# Nanobody mutations against a BLUF domain-containing protein

The target is a BLUF domain-containing protein from Pseudomonadota.

Target sequence: MRQLVYISSVRKPAEVDPAVILAQSRRNNARARVTGLLFFDGKRFLQALEGDDATVDATFARIQADGRHHALVVLSNRSIEQREFGEWAMAYQAPGEDGGDPLERIGRLTANADPAVRATFAGFAKVRRAA

Starting nanobody, numbered sequentially along the chain: QVQLVESGGGSVQAGGSLRLSCVASGDISNIWQYGWFRQAPGKEREGVAALLVEYKKAYYADSVKGRFTVSLDNAKNTVYLQMNSLKPEDTALYYCAALAITFDEDGEGGFVLYWGQGTQVTVSA

Backbone model:
Amino acid sequence: MRQLVYISSVRKPAEVDPAVILAQSRRNNARARVTGLLFFDGKRFLQALEGDDATVDATFARIQADGRHHALVVLSNRSIEQREFGEWAMAYQAPGEDGGDPLERIGRLTANADPAVRATFAGFAKVRRAA
Amino acid sequence: QVQLVESGGGSVQAGGSLRLSCVASGDISNIWQYGWFRQAPGKEREGVAALLVEYKKAYYADSVKGRFTVSLDNAKNTVYLQMNSLKPEDTALYYCAALAITFDEDGEGGFVLYWGQGTQVTVSA
């Protein structure tokens, strides 16, 4: 099973609708049994993808071709024996979504991840709220 | 551009200590975090430790927590990995990495990940 984590920058932040992105991601990932975490801070996407190798490769290729973002950097790409972000669904975090403490929630969701991944998500969780 | 140069690797017996250094040069003002990674023969590269520069918050893999410490000397632009109570399974090529913030011509932010060349650590039983 593969885990791939990337960060990217949105080209047109004012045109991004988080609800549309999440709905599309949930449909695609549920069918392919891709789990993980999608974080959007108003300007950048930070996403972890977990699933079999072929499925993660296909999903990431589609993400790389998506014109809504650019400057994409792979932060981690490794084999895993167990899903680290959840079993069956893409977790989602956006500014102001749940009204809770985003830093605490991101900490729980990333607790089993690689240190560099944990540090990256924690850094973005300190971005204060929806723009 | 950022350049990272590691040093301090070597051979040590189990239970020993080593301190790795990583000197950062170039456009280092925009570095978001530093990381230490390692790759043992026949294994994939894995994260060992990370340090958020602004908040001075460190993160460790469970396999090294309590034994390894990451730190930054801002005056020397040098990241350290203090490795204590070394075990044979810590044998690997150790890499320093830096994640830097960039901005394009439209003011949109992004990231670049820089890697050092690596320094070998060998721990004999």

All structures and binding effects here are computed predictions, and none has been measured.

## Step 1: Y55R/L113F

Y55R in CDR2 and L113F in CDR3 together rank far worse than the starting design, which remains the parent. In the parent, Y55 lies against target K126 and L113 grazes target L75. The mutant cannot be placed reliably on the target. An arginine beside K126 may bring charge repulsion, but the larger ring at 113 could also be responsible.

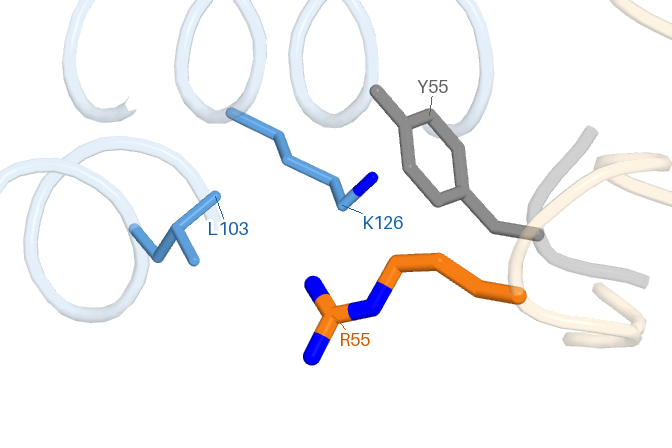
Y55R with target L103 and K126, showing the old side chain in gray, the new one in orange and target residues in blue. The close-ups each come from a single predicted structure, whose polar contacts are dashed; the text goes by what most predictions agree on, which may be fewer bonds.

## Step 2: D104E/V112A

With the CDR3 pair D104E/V112A, computed binding goes up, and both mutations are kept. Position 104 trades a glancing contact with target H70 for one with K43, while 112 has no lasting partner before or after. The gains lie nearby: binder I101 meets target F124, and binder F111 meets target S8 and V73. The loop may be settling differently, through either mutation or both.

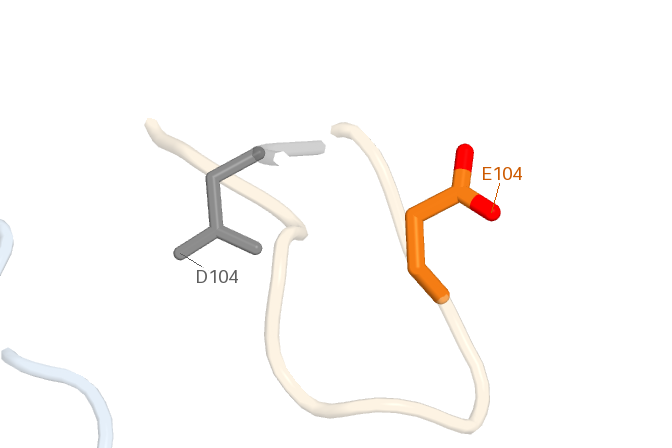
D104E, with the old binder laid onto the new pose and no target residue near enough to draw.

## Step 3: Y59T/E105I

Y59T/E105I scores far below the parent and is dropped. Y59 in CDR2 covers P115, R118 and A119 on a target helix, whereas E105 in CDR3 only brushes target K43. Losing the broad aromatic surface is a plausible cause, although the mutant has no dependable pose and the two mutations are not separated.

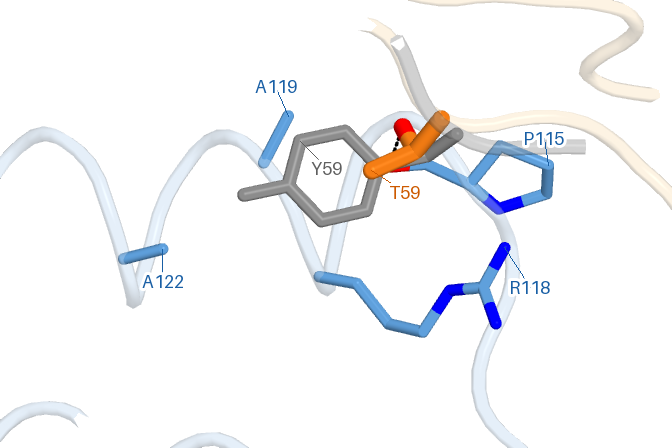
Y59T beside target P115, R118, A119 and A122.

## Step 4: K57D/G109E

The modelled interaction gets stronger with K57D/G109E, which becomes the parent. In CDR2, K57 has no stable partner, but D57 forms a salt bridge with target K126. In CDR3, G109 only skims target S9 and A71, while E109 makes a backbone hydrogen bond to S9 and a salt bridge with target R44. Binder F111 exchanges target V73 for F124, and binder F103 leaves R44. Pairing acids with the target's basic side chains probably explains the gain, though the share of each mutation is unknown.

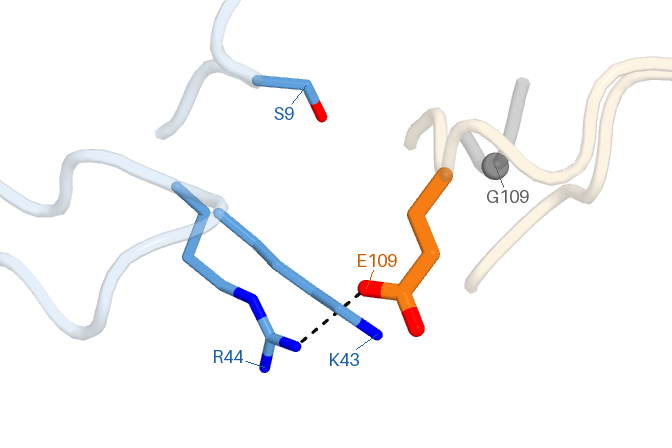
G109E with target S9, K43 and R44.

## Step 5: E104H

E104H ranks about level with the parent and is not adopted. Neither side chain holds a steady contact with the target from this CDR3 position, which fits its indifference to losing the charge.

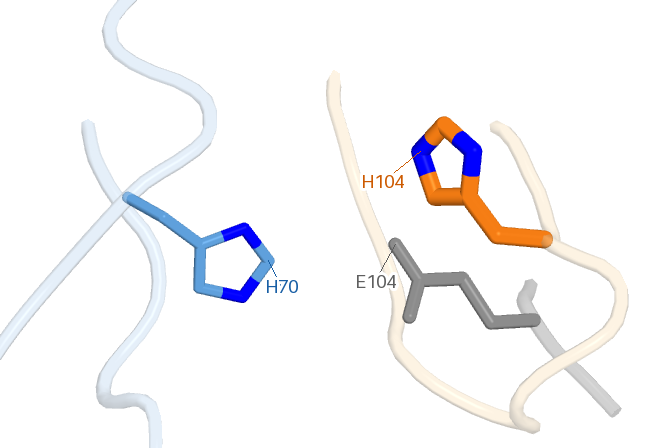
E104H near target H70.

## Step 6: Q33H/A112E

The predicted effect of Q33H/A112E is negative, so the parent stands. Q33 in CDR1 hydrogen-bonds to the backbone of target A116 and T120 and to the T120 side chain. Histidine keeps the side-chain bond and rests on A119 and T120, but loses the backbone bonds. Binder A50 also parts from target A116, and binder Y60 loses its backbone bond to target R118.

In CDR3, position 112 stays marginal to target V73, and binder E108 gains a salt bridge with target R11. A rigid ring at 33 may disturb how the helix sits, but A112E cannot be excluded as a cause.

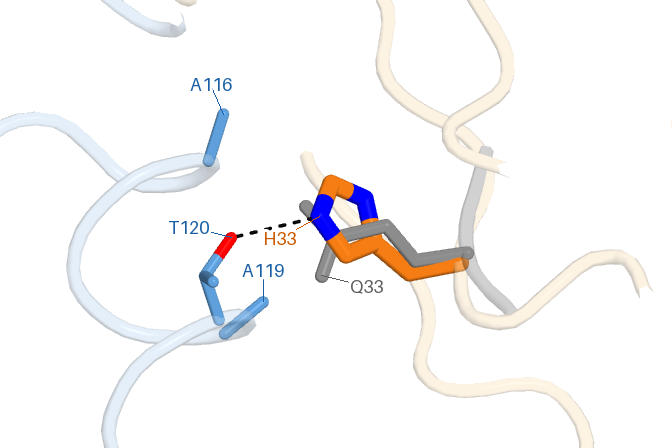
Q33H against target A116, A119 and T120.

## Step 7: Q33W

Q33W alone ranks worse than the parent and is discarded. Tryptophan lies against target A116 and A119 and still hydrogen-bonds to T120, without glutamine's bonds to the backbone. Binder F111 gains target V73, but binder A50 again loses A116, suggesting that a ring at 33 fits this helix poorly.

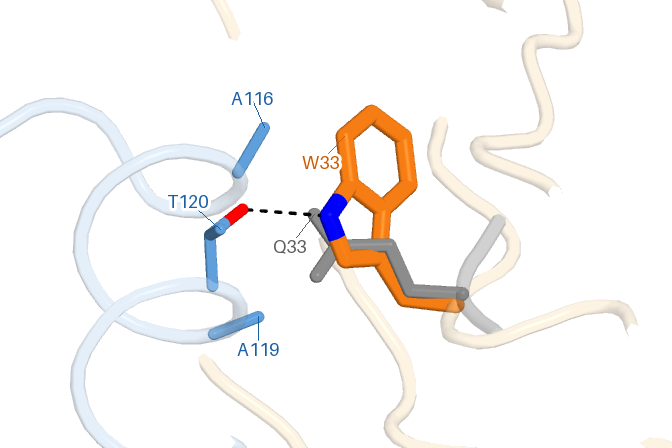
Q33W with target A116, A119 and T120.

## Step 8: E108K/F111N

Computed binding is about unchanged by E108K/F111N in CDR3, and neither mutation is kept. Position 108 gives up a hydrogen bond to target H70 for a faint contact with target R11. F111 touches target I7, R44 and F124, whereas asparagine touches I7 and V73 and hydrogen-bonds to S9 and the A71 backbone.

Among other shifts, binder E104 takes over bonding to H70, and binder E109 loses its salt bridge with R44. The new polar contacts may offset the losses.

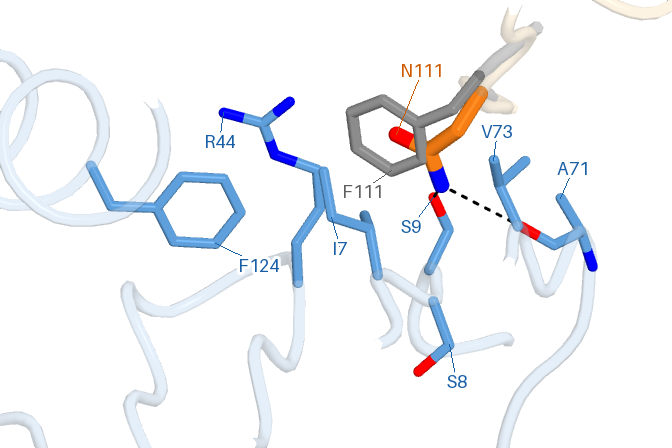
F111N among target I7, S8, S9, R44, A71, V73 and F124.

## Step 9: Y59V

With Y59V the modelled interaction gets weaker, and tyrosine stays. Valine reaches the same target residues, P115, R118 and A119, so a change of partners does not explain the result. A short branched side chain may cover them less fully than a ring, which would also fit the threonine in step 3.

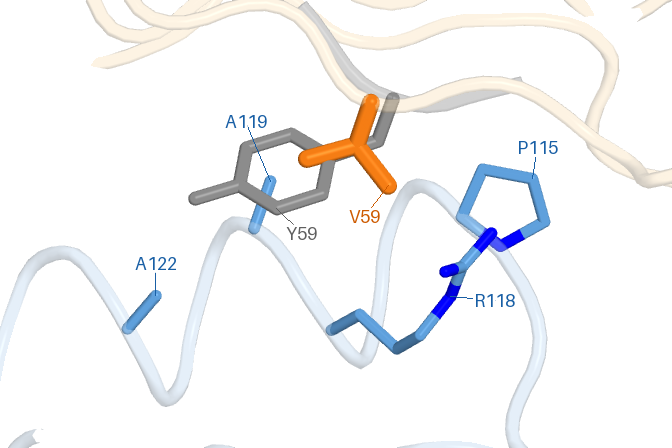
Y59V alongside target P115, R118, A119 and A122.

## Step 10: E108Q

E108Q scores about the same as the parent and is not carried forward. Glutamine preserves the hydrogen bond to target H70, leans against that residue and adds a bond to the backbone of target R11. The extra contacts bring no clear predicted benefit, and the charge at 108 appears dispensable.

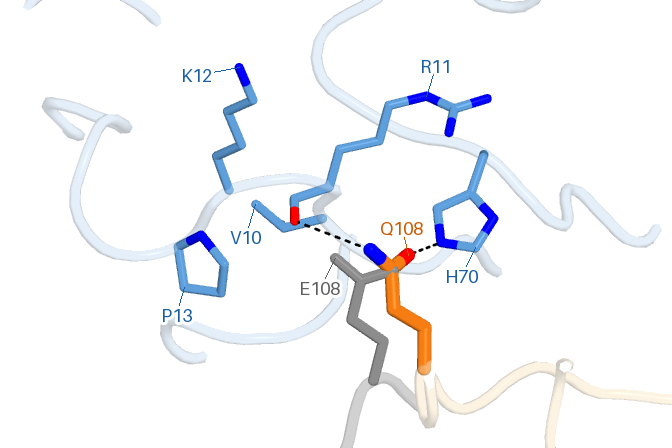
E108Q near target V10, R11, K12, P13 and H70.

## Step 11: A50G/D106G

Computed binding goes down sharply with A50G/D106G, and the parent is retained. The methyl group of A50 in CDR2 nestles against target P115 and A116, while D106 in CDR3 has no regular partner. No trustworthy pose emerges for the mutant. Removing the methyl may leave a gap, and either glycine could make the backbone too flexible.

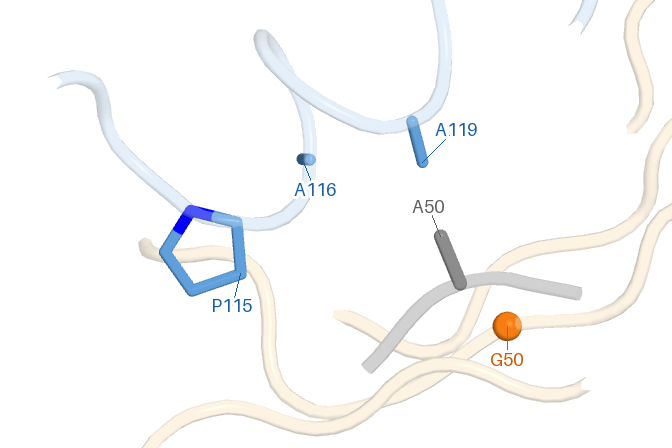
A50G facing target P115, A116 and A119.

## Step 12: A50L/D106E

A50L/D106E ranks far worse than the parent and is rejected. Again the binding geometry is unresolved. Leucine may be too large for the space that alanine fills beside target P115 and A116. Together with step 11, this suggests a narrow size preference at 50, with the caveat that both steps also change D106.

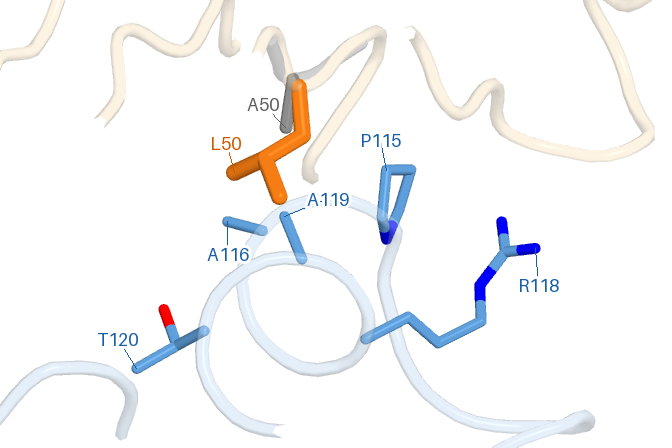
A50L laid onto the earlier design's pose, with target P115, A116, R118, A119 and T120.

## Step 13: I28T/K56G

The predicted effect of I28T in CDR1 with K56G in CDR2 is roughly neutral, leaving the parent in place. Neither position engages the target consistently in either design, so both probably lie outside the working interface.

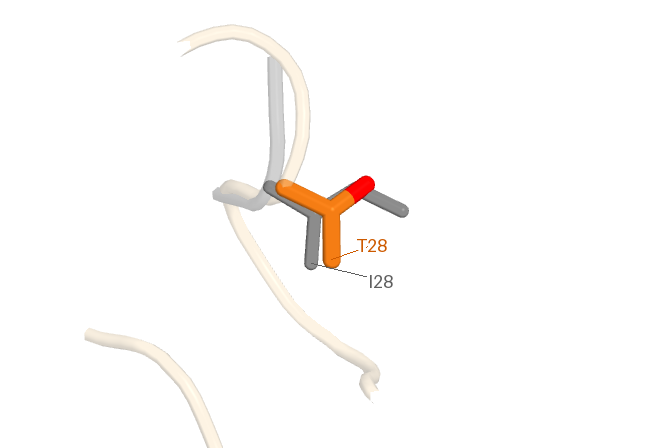
I28T, with no target residue close enough to be shown.

## Step 14: Q33F

Q33F scores far below the parent and is set aside. Phenylalanine touches target A116 but cannot make any of glutamine's side-chain hydrogen bonds. Binder A50 loses A116 and binder F111 loses target F124, while binder E108 and L113 gain contacts with target R11 and V73, respectively. Unlike histidine and tryptophan, this ring has no polar group for target T120, which may explain the steeper fall.

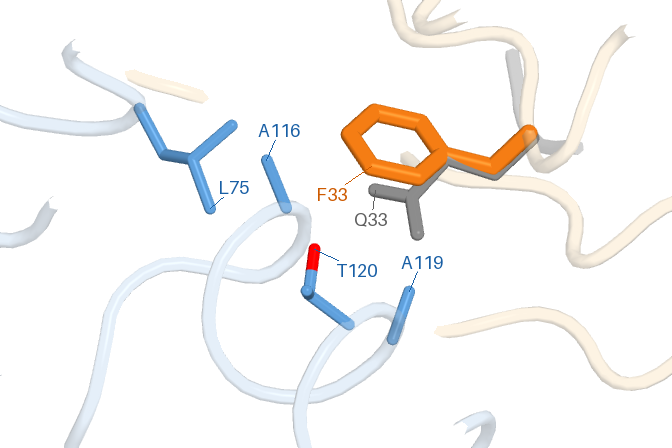
Q33F with target L75, A116, A119 and T120.

## Step 15: Q33R

Q33R leaves the modelled interaction about as strong as before, and the parent keeps glutamine. Arginine lies along target A119 and hydrogen-bonds to T120, while binder W32 shifts from target V127 to T120. Glutamine's bonds to the helix backbone are gone, so they seem not to be essential. Unlike the rings, arginine spares the contact between binder A50 and target A116, which points to flexibility and polarity as the useful combination at 33.

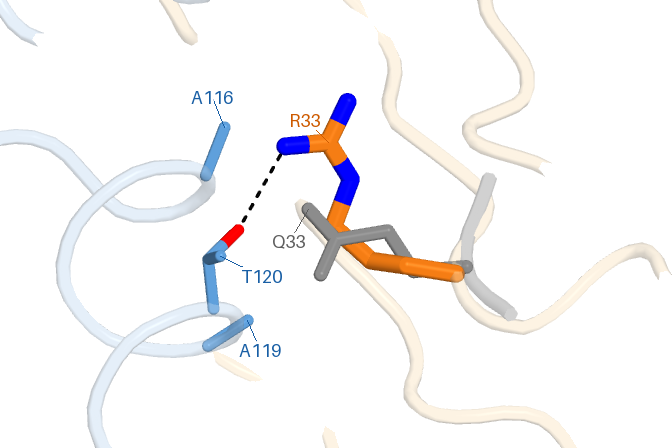
Q33R beside target A116, A119 and T120.

## Step 16: F111V

F111V ranks alongside the parent and is not taken up. Valine still touches target I7 and R44 and swaps F124 for V73. Binder W32 moves from target G123, F124 and V127 to I7, while binder E108 and E109 gain polar contacts with target R11 and H70, respectively. As in step 8, the interface seems able to rearrange around a smaller residue at 111.

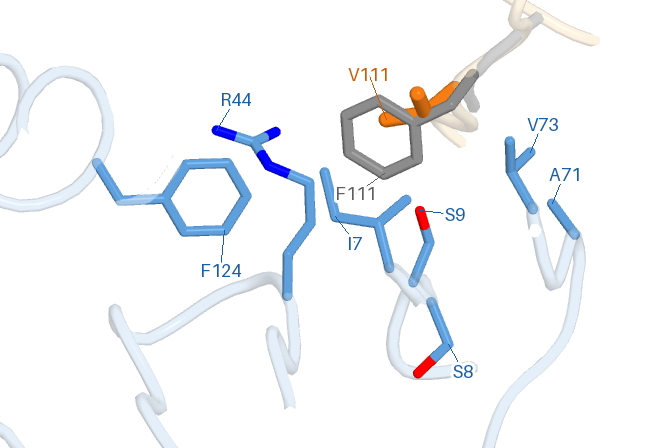
F111V surrounded by target I7, S8, S9, R44, A71, V73 and F124.

## Step 17: L99A

L99A in CDR3 scores above the parent and replaces it. Leucine contacts target L75, whereas alanine has no persistent contact of its own. Binder L113 now takes up L75, and binder F111 gains target S9 and V73 while leaving F124. Binder W32 loses target G123 and V127. Trimming the side chain may let the rest of CDR3 settle more comfortably on the target's strands.

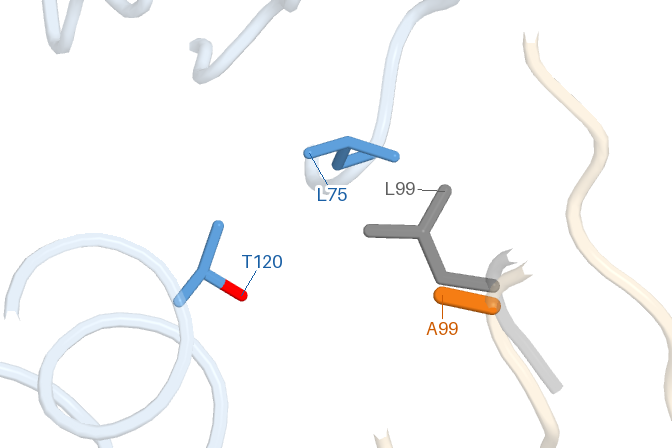
L99A with target L75 and T120.

## Step 18: Q33F/E108R

The predicted effect of Q33F/E108R is strongly negative, and the parent is unchanged. F33 again touches only target A116, with the hydrogen bonds gone and binder A50 separated from A116. R108 stays against target H70 but loses the hydrogen bond and brings a positive charge near target R11. Step 14 suggests that Q33F could account for the drop alone, though repulsion may add to it.

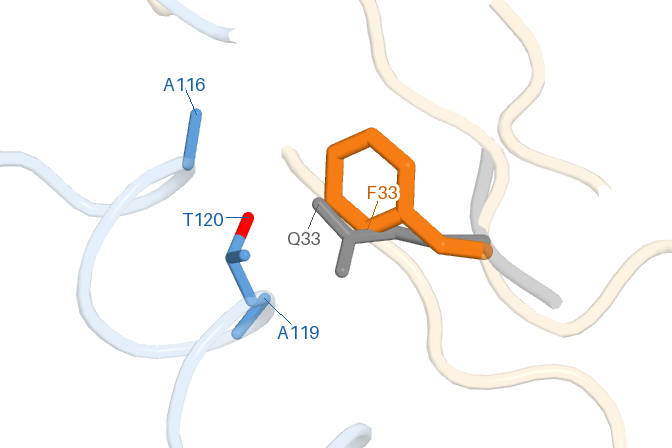
Q33F next to target A116, A119 and T120.

## The design as a whole

The best design carries K57D/L99A/D104E/G109E/V112A, from steps 2, 4 and 17. It ranks far better than the starting nanobody, and its interface is predicted with confidence.

Final sequence: QVQLVESGGGSVQAGGSLRLSCVASGDISNIWQYGWFRQAPGKEREGVAALLVEYKDAYYADSVKGRFTVSLDNAKNTVYLQMNSLKPEDTALYYCAAAAITFEEDGEEGFALYWGQGTQVTVSA

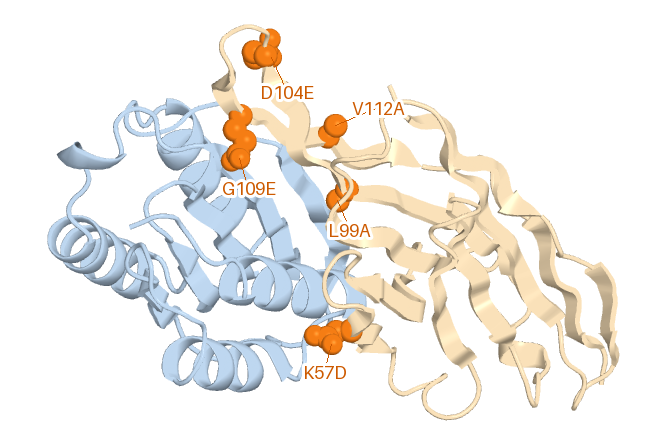
The final complex, with the target in pale blue, the binder in pale orange and side chains that differ from the start as orange spheres.

## What the target wants from a binder

The predictions favor a close fit to the target helix that begins at P115. Binder position 33 does best with a flexible polar side chain that hydrogen-bonds to target T120, either glutamine or arginine. Alanine at 50 and tyrosine at 59 appear to supply the small and broad surfaces that suit the start of the helix. Binder W32, F37, L52, Y55 and A61 add packing along it, and framework E44 and G47 hydrogen-bond to target S79 and D114, respectively, though none of these is tested alone.

Acids at binder 57 and 109, facing target K126 and R44, are favored as a pair. In CDR3, alanine is preferred to leucine at 99, with F111 and L113 covering the target's strands. Position 111 also accepts valine, and the changes at 28 and 56, like E104H and E108Q, make little difference.

The predictions argue most directly against aromatic rings at 33, especially phenylalanine, and against shortening Y59. On the less certain evidence of paired mutations, they also discourage shrinking or enlarging A50 and placing arginine at 55, beside target K126.